Interviewer: The target is a DUF2007 domain-containing protein from Pseudomonadota.

Target sequence: MRTVYEASNSIEAHILQGFLMQEGIATQVVGAYLQGGMGELPAQGFVRLLVGEDDYERARAAIARWEAASPLP

Starting minibinder: MNNKNKKKLKKFLEKKAKILAKLLSEVNPEAAEELEEKYEEIMKAIDRGDDPEDALRRFFYYLRLIYRRIKKEQQ

The predicted pose of the binder on its target:
């Protein structure tokens, strides 16, 4: 599995995971769960989305569309 | 079959809506309420027979608009 995106917070990560899911791309969110069950470390300031190697190029293309659809004002 | 895919998508949507409503409520309770209202609308649409994949797209498109608004307000 490869890191395809480093989100700045858990909200962004979960939204993007949903977007990739509707594109048929399975992802794993890493880092965001640290607040929940462990109690040891909060998120390190980055939440990562991981995809399988075969999905990497597709996922990068989808993320580029996601970023383009949300232009900064 | 259609019903299995429908149930799988509804379960995924429910899980994401719950997580995101909790996270949003910490930074913008009004946005969390908007998310929950949209979630209910989308679930009703699926129950009416709308295509669950299209309903999912509408939900996450709307959620992206909420997120953009919140990010803009933080400037």
């Amino acid at each position: 599995m490869r890191t395809v995106y480093e989100a700045s917070n858990s909200i962004e990560a979960h939204i993007l995971q949903g977007f990739l899911m509707q594109e048929g791309i399975a992802t794993q969110v890493v880092g965001a769960y640290l607040q929940g069950g462990m109690g040891e470390l909060p998120a390190q300031g980055f939440v990562r989305l991981l995809v399988g190697e075969d999905d990497y190029e597709r996922a990068r293309a989808a993320i580029a569309r996601w970023e383009a659809a949300s232009p900064l004002p | 079959m259609n019903n299995k895919n429908k149930k799988k998508l509804k379960k995924f949507l429910e899980k994401k809506a719950k997580i995101l409503a909790k996270l949003l409520s910490e930074v913008n309770p009004e946005a969390a309420e908007e998310l929950e209202e949209k979630y209910e609308e989308i679930m009703k649409a699926i129950d009416r027979g709308d295509d669950p994949e299209d309903a999912l797209r509408r939900f996450f498109y709307y959620l992206r608009l909420i997120y953009r608004r919140i990010k803009k307000e933080q400037q």

Designer: Every structure and every judgment about binding here comes from computation, not from experimental measurement.

Interviewer: What does L65D/Y67L do, in the binder's third helix?

Designer: Predicted affinity is higher, and this variant becomes the incumbent. Asp65 reaches the target's Pro71, where leucine has no lasting contact. Leu67 keeps the tyrosine's contacts with target Glu12 and Ile15 but gives up Ile11. Elsewhere, binder Arg57 gains a salt bridge to target Glu23. The mutations arrive together, so neither can take the credit alone.

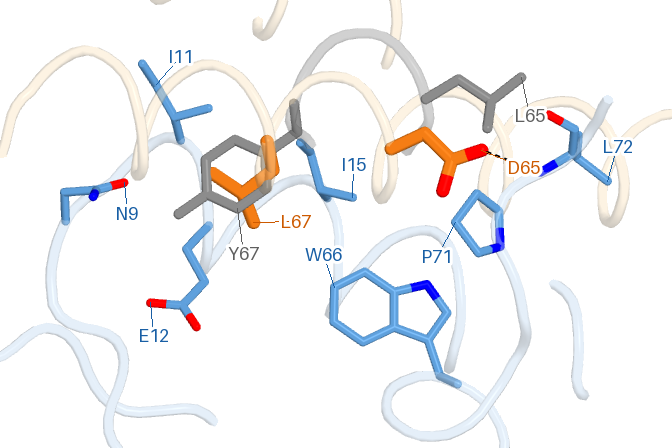
Y67L and L65D, with old side chains in gray, new ones in orange, and target residues including Glu12, Ile15 and Pro71 in blue. Here and below, any dashes link polar atoms that lie close in one sampled model; the description keeps to bonds found in a majority of the models.

Interviewer: How about K16P/R68Y?

Designer: Predicted affinity is far lower, and the binder cannot be placed reliably on the target. In the incumbent, Lys16 hydrogen-bonds to target His14 and Gln17, and Arg68 to the target backbone at Glu67 and Ala69. Both side chains are replaced, and proline may also distort the first helix.

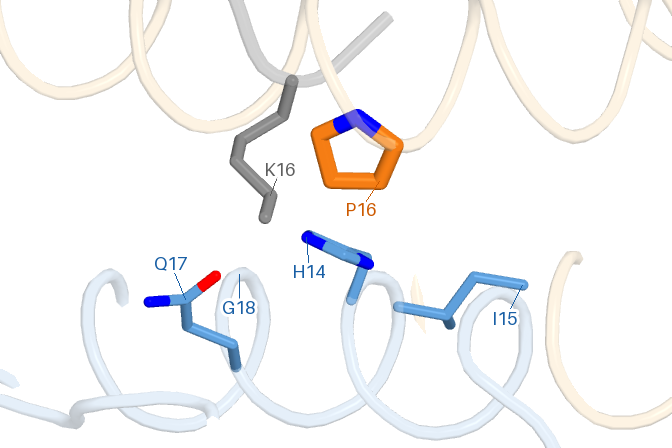
K16P beside target His14, Ile15, Gln17 and Gly18.

Interviewer: What comes of L24F/A45S/Y62Q, with a mutation in each helix?

Designer: It has higher predicted affinity, so all three carry forward. Leu24 touches target Ile11, whereas Phe24 spans Ile11 and Ile15, and binder Leu67 now meets Ile11 too. Positions 45 and 62 make no consistent contact before or after. Fuller coverage of the hydrophobic isoleucines is a plausible reason, though this variant doesn't isolate it.

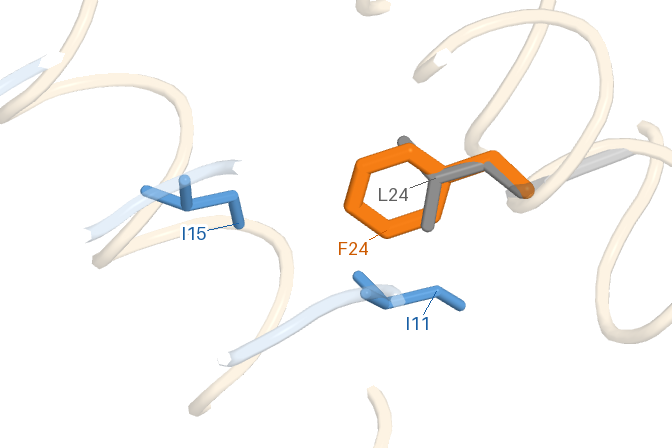
L24F with target Ile11 and Ile15.

Interviewer: And F24V alone?

Designer: That lowers predicted affinity, and Phe24 stays. Valine reaches target Ile11 but not Ile15, and the binder's neighboring Leu23 loses Ile11. Both side chains are hydrophobic, so reach seems to matter here.

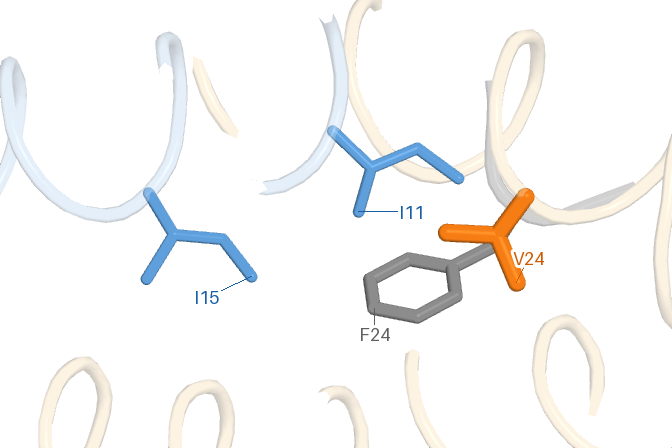
F24V next to target Ile11 and Ile15.

Interviewer: What happens with K16W?

Designer: Predicted affinity is lower. Tryptophan lies against target Gln17 and Gly18 and hydrogen-bonds to the His14 backbone, but the lysine's bond to Gln17 is gone. Binder Ile19, Leu20 and Leu23 each lose a contact as well, suggesting that the bulky ring disturbs how the first helix sits.

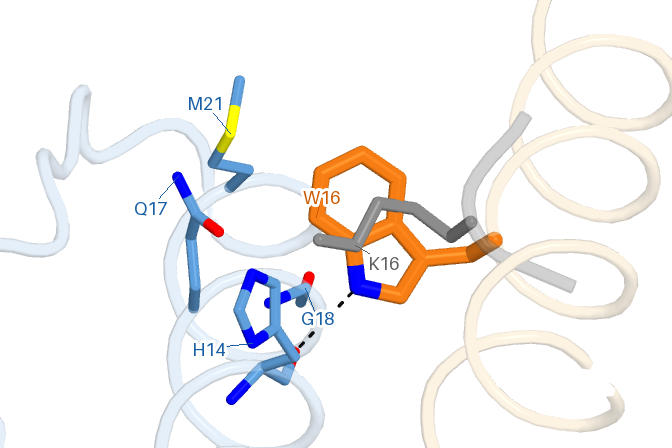
K16W among target His14, Gln17, Gly18 and Met21.

Interviewer: In the same helix, how does F12Y/K16Y/L23H fare?

Designer: Its predicted affinity is much lower. Tyr12 keeps target Met21 but loses Gly18, Tyr16 lacks the hydrogen bond to target Gln17, and His23 keeps target Ile11 while losing Ser10 and His14. Binder Phe24 also leaves target Ile15. The helix seems to fit less closely along its length, but no single mutation can be blamed.

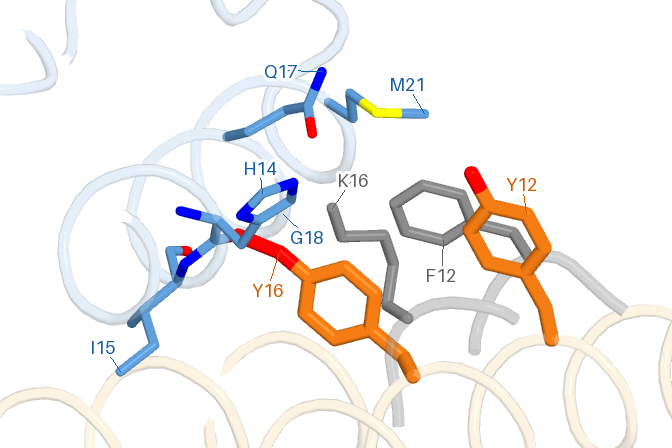
K16Y and F12Y with target His14, Gln17, Gly18 and Met21.

Interviewer: What about E53K/L56Q, in the third helix?

Designer: Predicted affinity comes out higher, making this the incumbent. The contacts don't explain why: before and after, position 53 only grazes target Gln22 and position 56 rests against it. Lysine might suit the nearby negative charge of target Glu23, but that is conjecture.

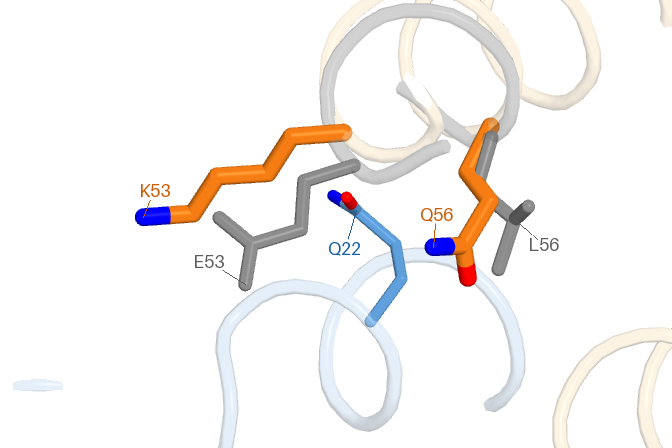
L56Q and E53K near target Gln22.

Interviewer: How does R57I/F60L/K72A compare?

Designer: It is far lower in predicted affinity. Ile57 touches target Gln22 but cannot form the arginine's salt bridge to Glu23. Phe60 covers target Ile15, Gly18, Phe19 and Gln22, while Leu60 gives up Ile15 and Gln22 and picks up Trp66. Position 72 has no regular partner either way.

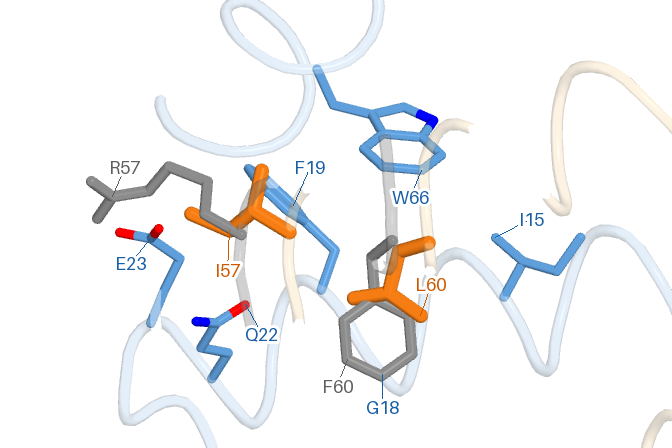
F60L and R57I with target Phe19, Gln22, Glu23 and Trp66.

Interviewer: And R57V/F60L?

Designer: Predicted affinity is lower than the incumbent's, though less drastically. Valine likewise trades the salt bridge for contact with target Gln22, and Leu60 behaves as before. Losing the charge pair, the aromatic ring or both probably hurts each variant. The contacts don't account for the gap between them.

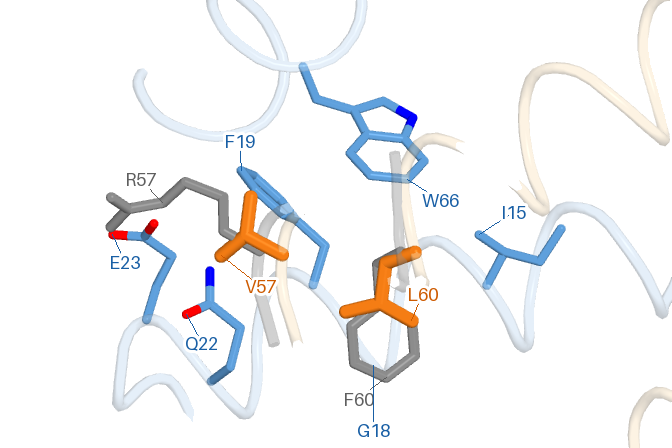
F60L and R57V beside target Gly18, Phe19, Gln22 and Glu23.

Interviewer: What does L63M do?

Designer: Predicted affinity is about the same, so Leu63 stays. Either side chain meets target Ile15 from the third helix, although with methionine binder Leu20 loses target Ile11. The site appears to tolerate another hydrophobic residue of similar size.

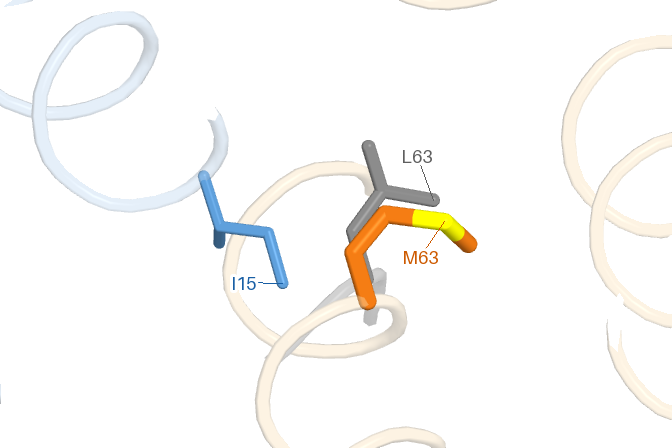
L63M against target Ile15.

Interviewer: Back in the first helix, what about L20S?

Designer: That gives far lower predicted affinity. Leu20 nestles among target Ile11, His14 and Ile15, while serine only brushes Ile15. Binder Lys16 also loses a hydrogen bond to target His14, and binder Ile19 and Leu23 lose contacts. A small polar residue probably leaves a hollow in the hydrophobic center of the interface.

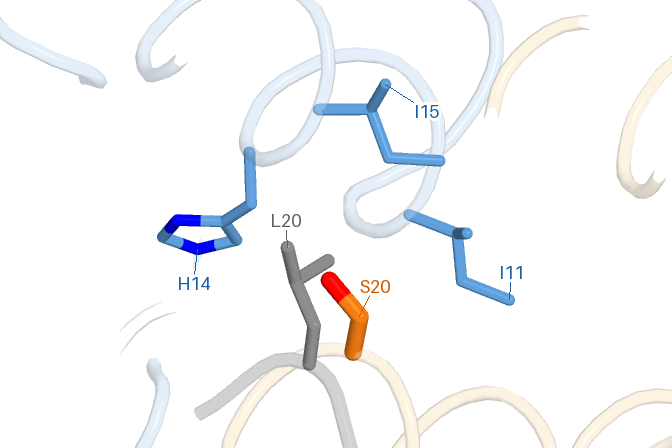
L20S with target Ile11, His14 and Ile15.

Interviewer: And K71A, near the end of the third helix?

Designer: It leaves predicted affinity essentially unchanged, and the incumbent stands. Lysine's hydrogen bond to target Ser8 disappears with nothing in its place. That bond seems to be worth little, perhaps because water competes for it.

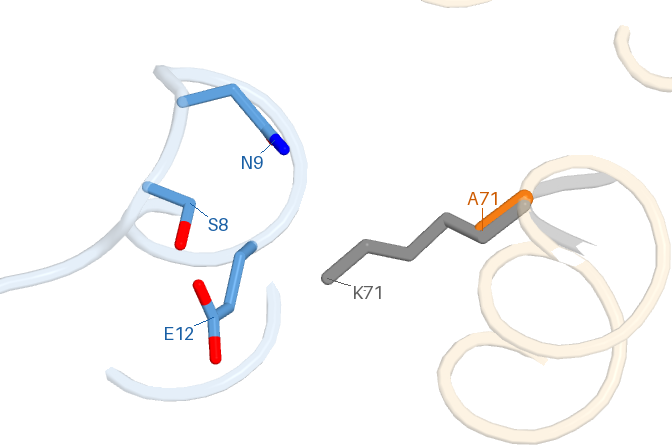
K71A near target Ser8, Asn9 and Glu12.

Interviewer: What is the result of R64E?

Designer: Much lower predicted affinity. Arg64 lies against target Trp66 and Ala69 and hydrogen-bonds to the backbone of both, and of Ser70. Glutamate touches target Phe19 and finds hydrogen bonds to Trp66 and Ser70, but the binder shifts and its Arg57 salt bridge breaks. Arginine can donate bonds to backbone carbonyls and glutamate cannot, which may explain the rearrangement.

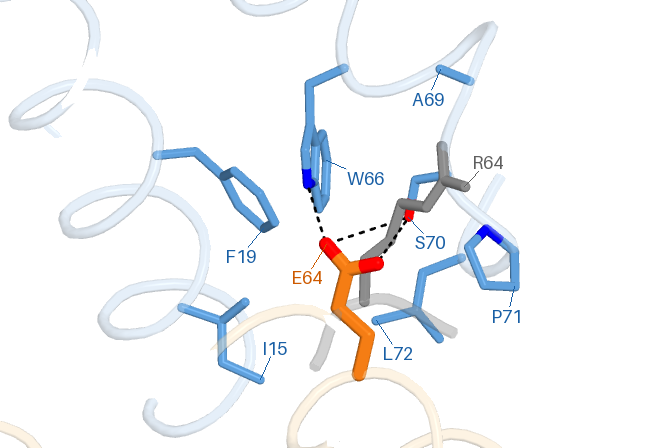
R64E among target Phe19, Trp66, Ala69 and Ser70.

Interviewer: How about L20Y/R64K/K71V?

Designer: Predicted affinity is far lower, with no trustworthy model of the complex. Tyrosine may crowd the leucine's site by target Ile11 and Ile15, and lysine may not reproduce the arginine's backbone bonds despite sharing its charge. Val71 cannot hydrogen-bond to target Ser8, though K71A suggests that matters little.

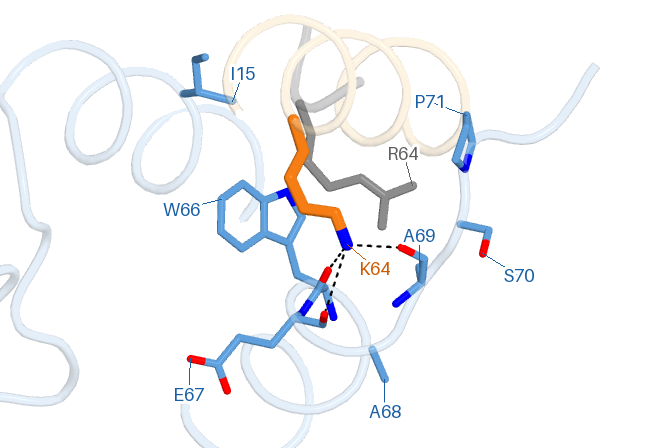
R64K with target Trp66, Ala69 and Ser70.

Interviewer: What does R57I/R64A/R68L give?

Designer: Lower predicted affinity. Ile57 loses the salt bridge to target Glu23, Ala64 retains only a contact with target Trp66, and Leu68 skims target Ser70 and Leu72 instead of bonding to the Glu67 backbone. The drop is milder than with R64E alone, so glutamate may do harm beyond simply removing the arginine.

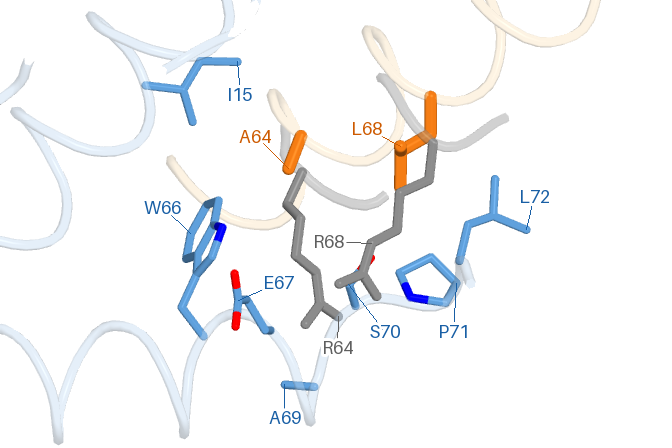
R64A and R68L beside target Trp66, Glu67, Ser70 and Leu72.

Interviewer: What about N5E, early in the first helix?

Designer: Predicted affinity is higher, and Glu5 joins the incumbent. Neither asparagine nor glutamate stays in touch with the target, so contacts offer no explanation. Glutamate generally suits the start of a helix and may steady the binder itself.

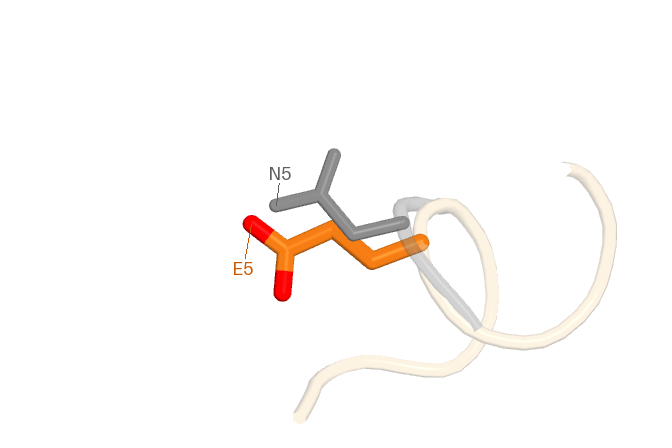
N5E, with no target residue close enough to be drawn.

Interviewer: How does Q62F/L67F do?

Designer: The pair has much lower predicted affinity. In the incumbent, Gln62 now touches target Leu72, and Phe62 loses that contact. Phe67 keeps the leucine's contacts with target Ile11, Glu12 and Ile15 and adds Asn9. Touching more residues need not mean fitting better, although either mutation could be responsible.

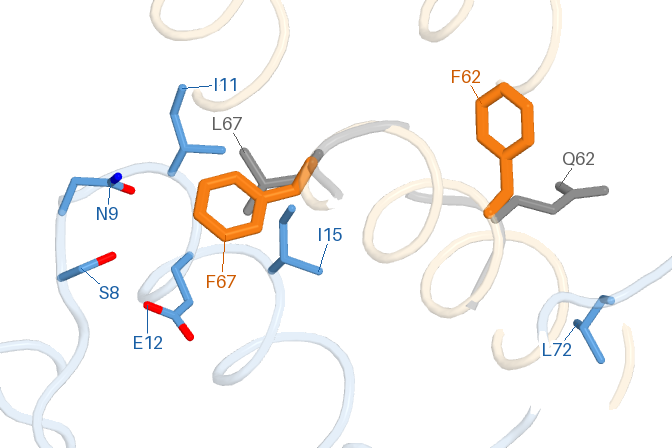
L67F and Q62F with target Asn9, Ile11, Glu12, Ile15 and Leu72.

Interviewer: And F12H/Y61W/R64F?

Designer: Here predicted affinity is far lower. His12 keeps target Met21 but loses Gly18. Trp61 still lies on target Phe19, Trp66 and Ala69, exchanging Leu72 for Pro71. Phe64 touches target Trp66 but makes none of the arginine's backbone bonds, which is probably part of the cost.

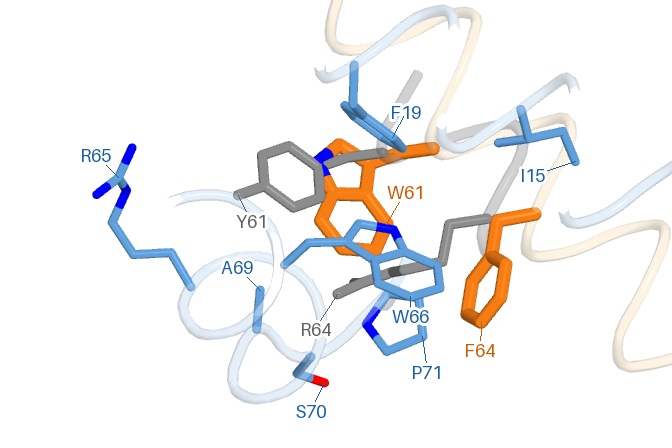
Y61W and R64F among target Phe19, Trp66, Ala69 and Pro71.

Interviewer: What happens with K16Y/R57I?

Designer: Predicted affinity is lower, so the incumbent remains. Tyr16 rests on target His14, Gln17 and Gly18 and bonds to Gln17, but lacks the lysine's bonds to His14. Ile57 only grazes target Gln22 and Glu23, with no salt bridge. Either polar loss could matter.

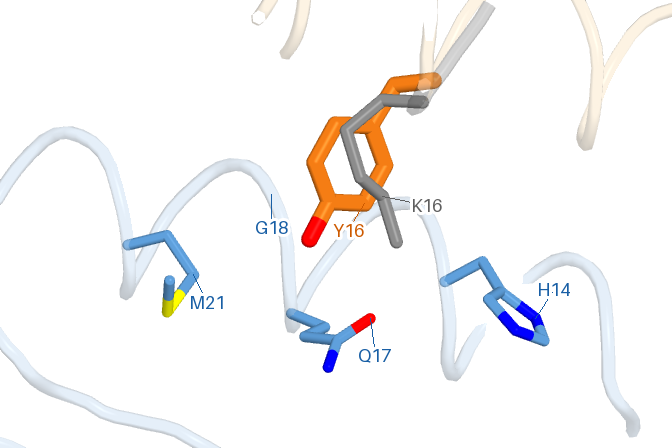
K16Y beside target His14, Gln17, Gly18 and Met21.

Interviewer: Which design is best overall?

Designer: The one carrying N5E/L24F/A45S/E53K/L56Q/Y62Q/L65D/Y67L. Its predicted affinity is far higher than the starting design's, and its interface is modeled with confidence.

Final sequence: MNNKEKKKLKKFLEKKAKILAKLFSEVNPEAAEELEEKYEEIMKSIDRGDDPKDAQRRFFYQLRDILRRIKKEQQ

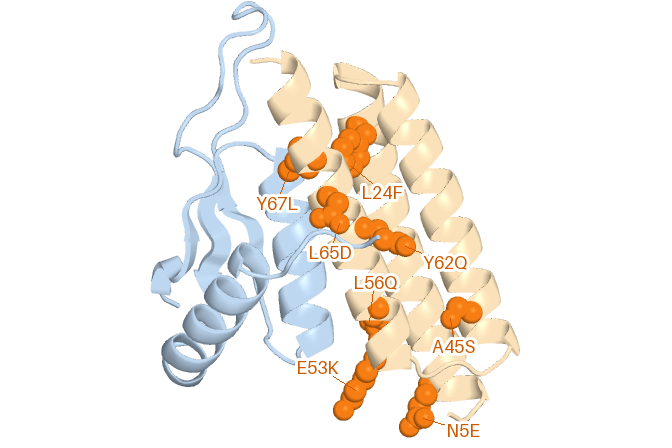
The whole final complex, with the target in pale blue, the binder in pale orange, and side chains that differ from the start as orange spheres.

Interviewer: So what does this target want from a binder?

Designer: The predictions favor hydrophobic cover for target Ile11 and Ile15, supplied by the first and third helices. On the binder, that means leucine at 20, the reach of phenylalanine at 24, and leucine or methionine at 63. Around this patch they favor long hydrogen-bond donors: Lys16 for target His14 and Gln17, and Arg64 for the target backbone at Trp66, Ala69 and Ser70.

Other preferences rest on combined mutations and are less certain. These include binder Phe12 and Phe60 over target Gly18, Leu23 and Leu67 beside target Ile11, Arg57 paired with target Glu23, and Asp65 by target Pro71.

The predictions argue against shrinking binder positions 20 or 24, putting an aromatic residue or probably proline at 16, and reversing the charge at 64. Lys71 looks dispensable, while Glu5 suggests that a position away from the target can still raise predicted affinity.